A minibinder for an acyl-CoA thioesterase

A proline, with its rigid nonpolar ring, sits in a loop at the binding site of our target, an acyl-CoA thioesterase from Eubacteriales. Facing it is a helical minibinder of 87 residues. Every structure and binding effect here is computed from modelled interfaces rather than measured.

Target sequence: MQLRPYEHQIQYYETDQMKVVHHSNYIRWFEEARTDFMRQIGLPYEELEKKGILCPVLEASAKYLRMLKFGDTARIDLTIKEYNGIKLVISYQVVNKKTNMIHCKGETSHCFLTELGKPISLKKNYPVYHEKFISCMEPEETEEPDKLETAAEPQIDEKDNKKEKVEE

Starting binder: MSVDEQLELLFAEIKREFYRLARQARSPEERRRYEEFLLRKFTREAVKLMEEYLDSDAFDEVERKVNAVAARVREEMEEYRRRMRQQ

The proline is the target's P119. The binder's helix 2 crosses the target's strand residues L58 and E59 and loop residues I86 and K87, while helix 3 follows the stretch from L116 to K124. Each variant makes substitutions in the incumbent, the best design so far, and is compared with it.

1. Q: The binder's E51 forms a salt bridge with target K87, hydrogen-bonds to N84 and touches I86, while its E63 pairs with target K124. Does E51M/E63A render the binder less effective? A: Yes, far less effective by prediction, and the starting design stays. No reliable binding position emerges. Losing both charged partners may leave the binder poorly anchored, though this variant cannot divide the blame.

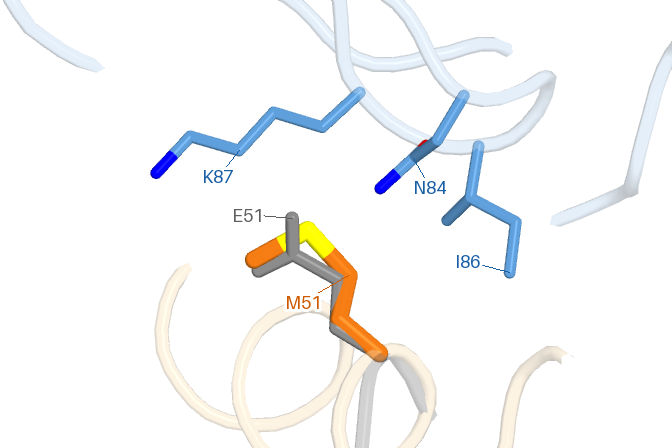
E51M near target N84, I86 and K87, with the old side chain gray, the new one orange and target residues blue. These views use one predicted model apiece and draw its polar contacts as dashes; the text counts only contacts that most of the models share.

2. Q: Binder R74, on helix 3, lies against target L116 and G117 and hydrogen-bonds to the L116 backbone. How would you characterise the impact of R74Y on the bound state? A: The modelled bound state is essentially unaltered, so the incumbent stands. Tyrosine finds no lasting contact, which suggests that the arginine's interactions contribute little.

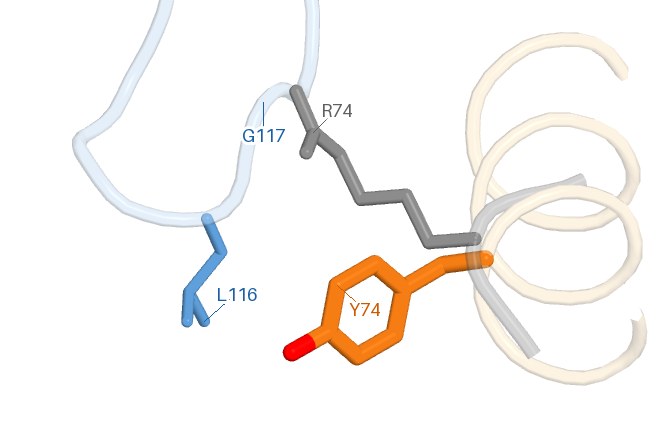
R74Y beside target L116 and G117.

3. Q: Binder E63 makes a salt bridge with target K124. Suppose E63S were present. Would this become a poorer binder? A: No, it is predicted to be about as good as before, and the substitution is not kept. The short serine has no consistent partner. The bridge appears dispensable, perhaps because binder D60 also pairs with K124.

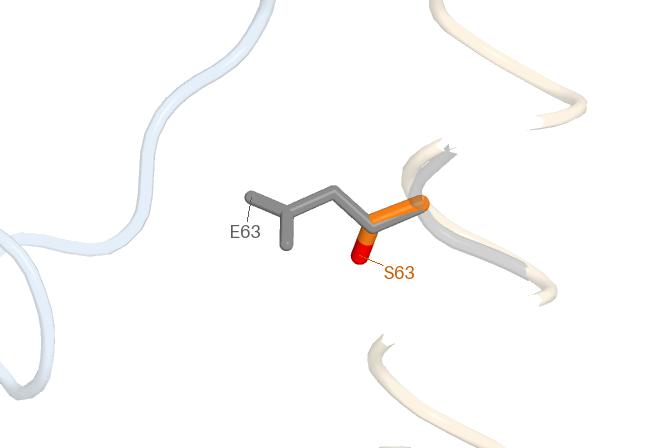
E63S, with the old binder laid onto the new pose and no target residue near enough to draw.

4. Q: Binder D60, also on helix 3, pairs with target K124. Gain, loss or no change from D60E? A: No real change is predicted, and D60 stays. Glutamate forms the same salt bridge, the flexible lysine presumably accommodating the longer acid.

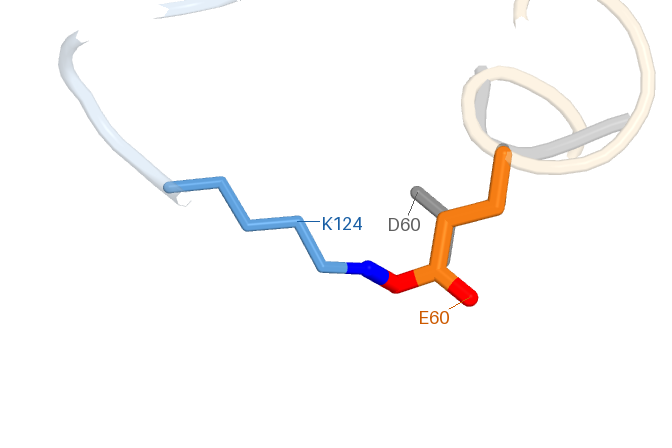
D60E beside target K124.

5. Q: Binder L54, in the loop between helices 2 and 3, rests against target N84 and I86. Does L54F render the binder less effective? A: Yes, less effective in the model, so it is dropped. Phenylalanine touches only N84, and the binder moves. Binder F59 reaches I86, but helix 2 loses its hydrogen bond to target V57, its T43 contact with target L58 and its salt bridge to target E59. The rigid ring probably cannot fit without displacing the helix.

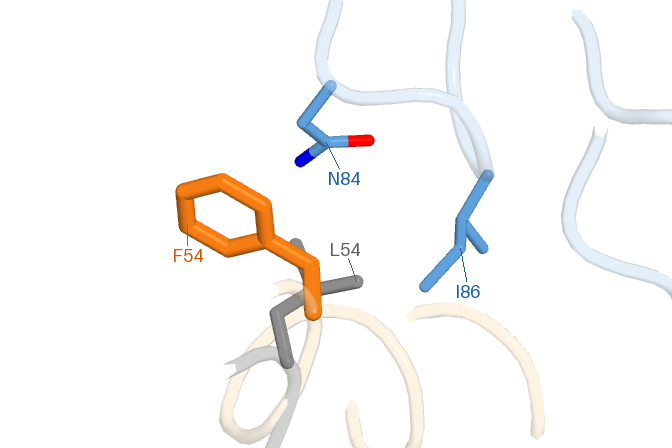
L54F beside target N84 and I86.

6. Q: Binder R44 lies against target E59 and forms a salt bridge with it, while binder E63 pairs with target K124. How would you characterise the impact of R44L/E63K on the bound state? A: The bound state is predicted to be destabilised, and the incumbent holds. Leucine touches target L58 and E59, and the new lysine hydrogen-bonds to target N125, but both salt bridges are gone. A positive charge near K124 may be unwelcome, although neither substitution is tested alone.

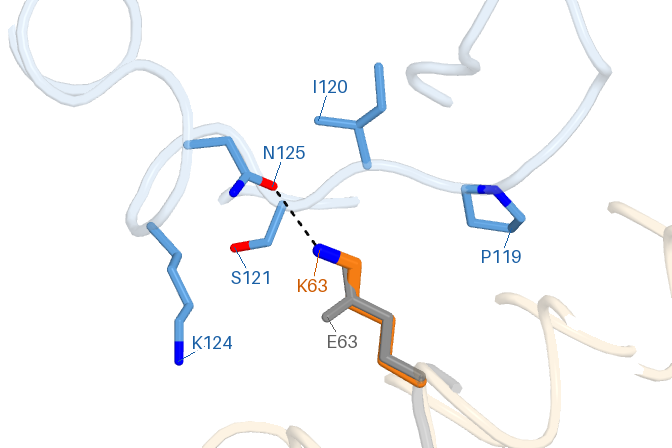
E63K with target P119, I120, S121, K124 and N125.

7. Q: Binder V47, on helix 2, nestles among target I86, K87 and C111. Suppose V47T were present. Would this become a poorer binder? A: Yes, a poorer one by prediction, so valine stays. Threonine only grazes those residues and L58. It has nearly valine's shape, but trades a methyl for a hydroxyl, which likely suits this largely nonpolar patch poorly.

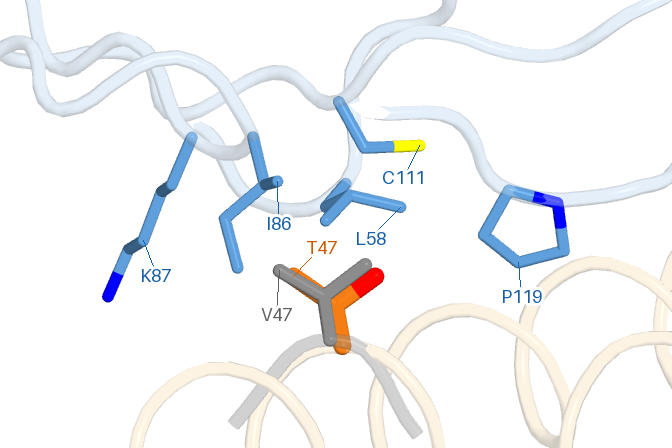
V47T among target L58, I86, K87, C111 and P119.

8. Q: Binder R74 touches target L116 and G117, with a hydrogen bond to the L116 backbone. Gain, loss or no change from R74M? A: No appreciable change is computed, and the incumbent remains. Methionine keeps contact with both residues but gives up the hydrogen bond. As with tyrosine, neither that bond nor the charge seems necessary.

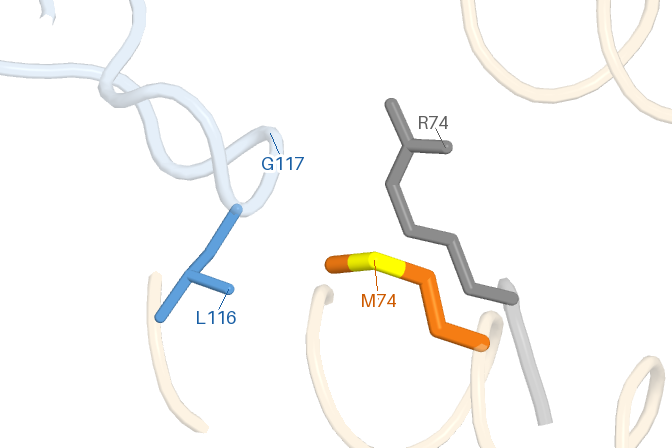
R74M beside target L116 and G117.

9. Q: Binder R40 hydrogen-bonds to the backbone of target V57 and leans on L58, while binder E51 engages target N84, I86 and K87. Does R40S/E51F render the binder less effective? A: Yes, it is predicted to be less effective and is set aside. The binder docks differently, with serine making no dependable contact and phenylalanine meeting target C111, L113 and P119. Polar interactions at these positions may keep helix 2 in register, but their separate roles are unresolved here.

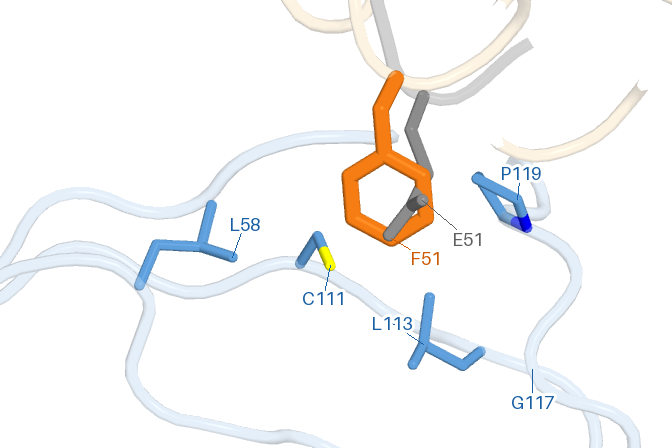
E51F near target L58, C111, L113, G117 and P119, with the old binder laid onto the new pose.

10. Q: Binder R44 touches target E59 and pairs with its charge. How would you characterise the impact of R44I on the bound state? A: The computed bound state is about as stable as before, and R44 is retained. Isoleucine settles against target L58, which binder T43 no longer touches. The salt bridge seems replaceable, possibly because nonpolar contact compensates, so losing it need not explain the result for R44L/E63K.

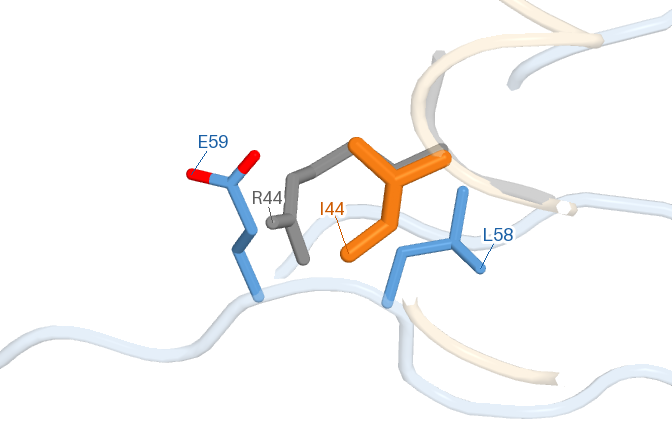
R44I beside target L58 and E59.

11. Q: Binder E51 hydrogen-bonds to target N84, touches I86 and bridges to K87. Suppose E51M alone were present. Would this become a poorer binder? A: Yes, a poorer one in the model, and it is discarded. The binder takes up another position, with methionine against target C111 and P119. Glutamate's polar contacts probably help set the orientation. The predicted loss is smaller than for E51M/E63A, so E63 may matter more once E51 is gone.

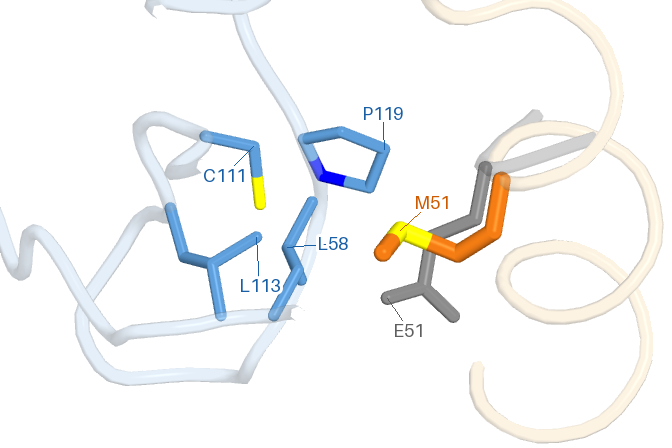
E51M near target L58, C111, L113 and P119, with the old binder laid onto the new pose.

12. Q: Binder L54 sits against target N84 and I86. Gain, loss or no change from L54M? A: No change to speak of is predicted, so leucine stays. Methionine touches only N84, while binder M50 picks up target I120 and binder F59 picks up target I86. A flexible chain apparently fits where phenylalanine's ring does not.

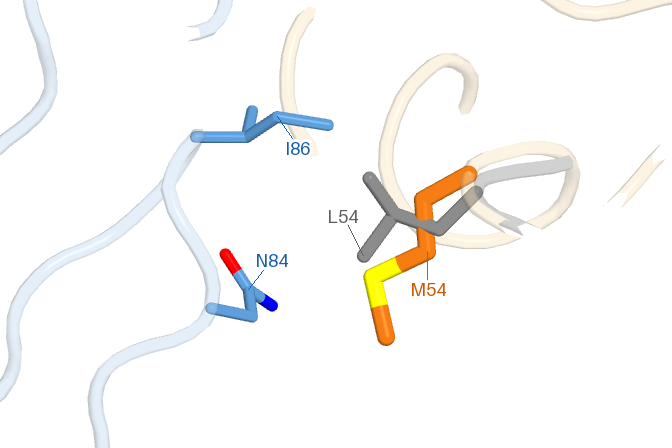
L54M beside target N84 and I86.

13. Q: Binder T43, on helix 2, touches target L58. Does T43Y render the binder less effective? A: No, it is predicted to be more effective, and this variant becomes the incumbent. Tyrosine reaches target L113, G117 and P119 and hydrogen-bonds to the G117 backbone. The likely advantage is a ring that covers nonpolar surface beyond threonine's reach, tipped with a hydroxyl that finds a partner.

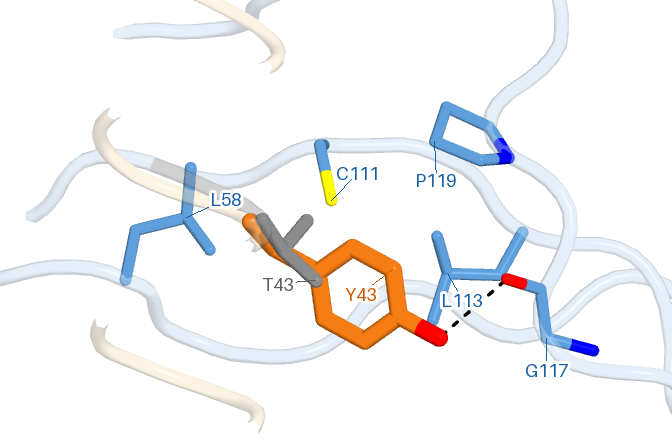
T43Y among target L58, C111, L113, G117 and P119.

14. Q: In the incumbent, now carrying T43Y, binder M50 lies against target I86 and P119. How would you characterise the impact of M50W on the bound state? A: The modelled bound state is stabilised, and M50W is carried forward too. Tryptophan keeps those contacts and extends to target I120 and S121, although binder V47 loses touch with target K87. The broad indole probably fills the space beside the proline more completely.

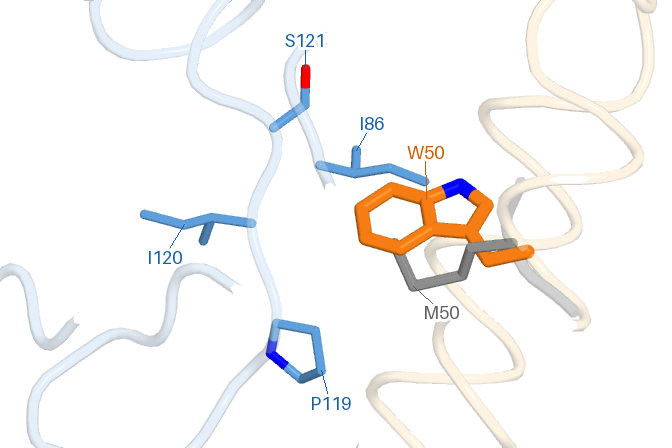
M50W among target I86, P119, I120 and S121.

15. Q: Binder V66, on helix 3, rests on target P119. Suppose V66A were present. Would this become a poorer binder? A: Yes, a far poorer one by prediction, so V66 stays. Alanine makes no sustained contact. Binder R40 also loses target L58, and binder V47 loses target I86 and C111. Valine's hold on the proline seems to help seat the wider interface.

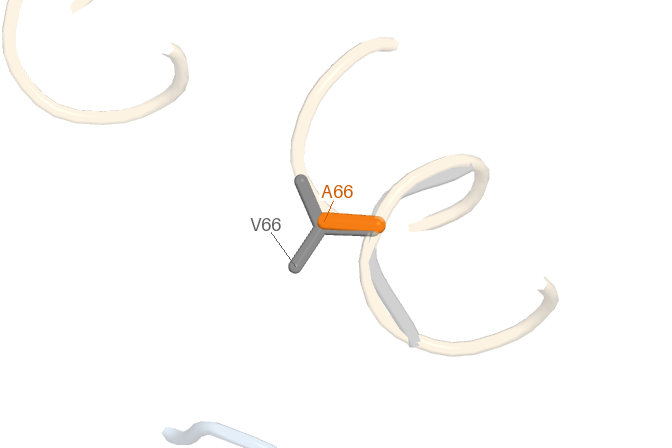
V66A, with the old binder laid onto the new pose and no target residue near enough to draw.

16. Q: Binder W50 spans target I86, P119, I120 and S121. Gain, loss or no change from W50F? A: A large predicted loss, and tryptophan is kept. Phenylalanine retains I86 and P119 but misses I120 and S121. Binder R44 gains a hydrogen bond to the target L58 backbone and binder V47 regains target K87, without making up the deficit. Since methionine also falls short, reach appears to matter more than aromaticity alone.

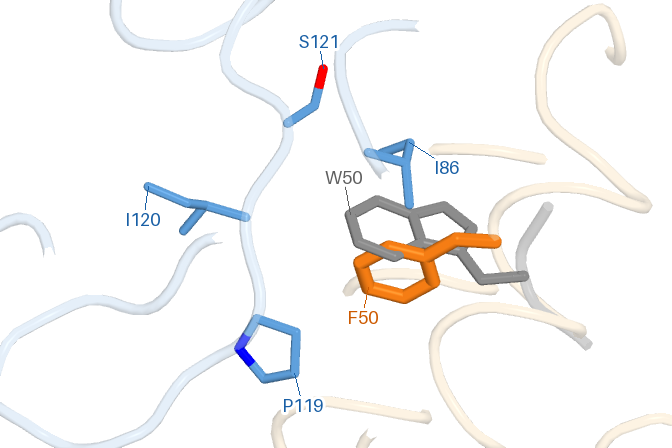
W50F among target I86, P119, I120 and S121.

17. Q: In the incumbent, binder N67 only brushes target K118 and P119, and binder R74 now touches just G117. Does N67G/R74I render the binder less effective? A: No, more effective by prediction, and both substitutions enter the incumbent. Glycine still only brushes K118 and P119, and isoleucine still touches G117. The contacts do not explain the gain, and neither substitution can be credited separately.

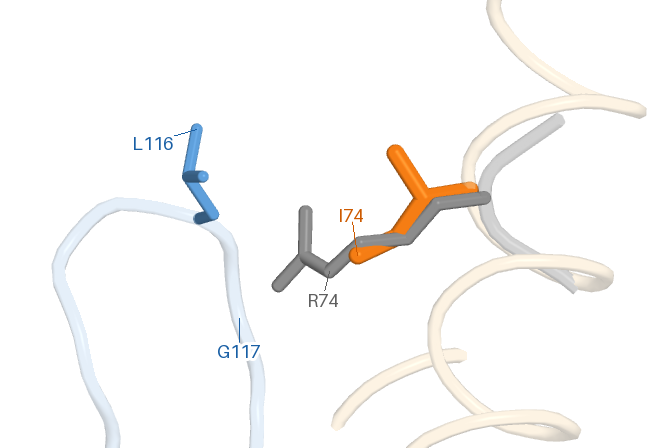
R74I beside target L116 and G117.

18. Q: Binder E51 keeps its contacts with target N84, I86 and K87, but also lies near the like charge of target E82. How would you characterise the impact of E51W on the bound state? A: The bound state is predicted to be greatly destabilised, so E51 stays. The model finds no trustworthy placement for the binder. Any relief from repulsion is probably outweighed by added bulk and the lost salt bridge and hydrogen bond, consistent with the other nonpolar replacements here.

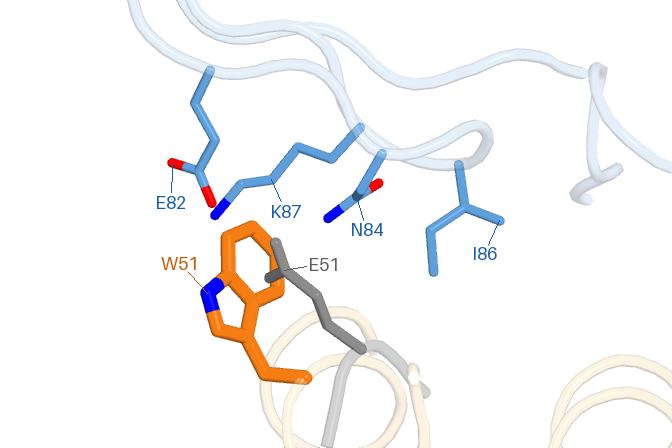
E51W near target E82, N84, I86 and K87, with the variant laid onto the earlier design's pose.

The best design overall carries T43Y/M50W/N67G/R74I. It is predicted to bind far better than the starting design, and its interface is modelled with confidence.

Final binder: MSVDEQLELLFAEIKREFYRLARQARSPEERRRYEEFLLRKFYREAVKLWEEYLDSDAFDEVERKVGAVAARVIEEMEEYRRRMRQQ

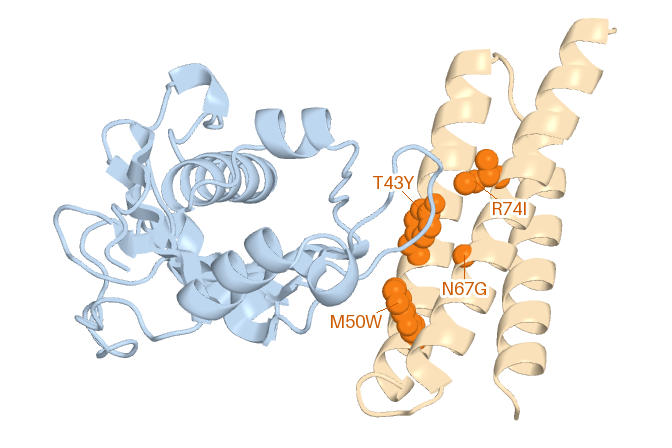
The whole final complex, with the target pale blue, the binder pale orange and side chains that differ from the start as orange spheres.

The predictions favor a binder that surrounds target P119 with well-fitted side chains. That means tyrosine at binder position 43, reaching target C111 and L113 and hydrogen-bonding to G117; tryptophan at 50, spanning target I86 to I120 and S121; and valine at 66, against the proline itself. Beside these, they favor nonpolar valine at 47 and glutamate at 51, where it meets target N84 and K87.

The edges look more forgiving. Binder position 54 accepts leucine or methionine, 60 takes either acid, and single replacements at 44, 63 and 74 are tolerated. Glycine at 67 and isoleucine at 74 are favored as a pair. Binder R40 keeps its hydrogen bond to target V57, but its own worth is untested.

The predictions argue against smaller side chains at binder positions 50 and 66, a polar one at 47, a rigid ring at 54 and nonpolar replacements at 51. They also advise caution about removing several polar contacts at once.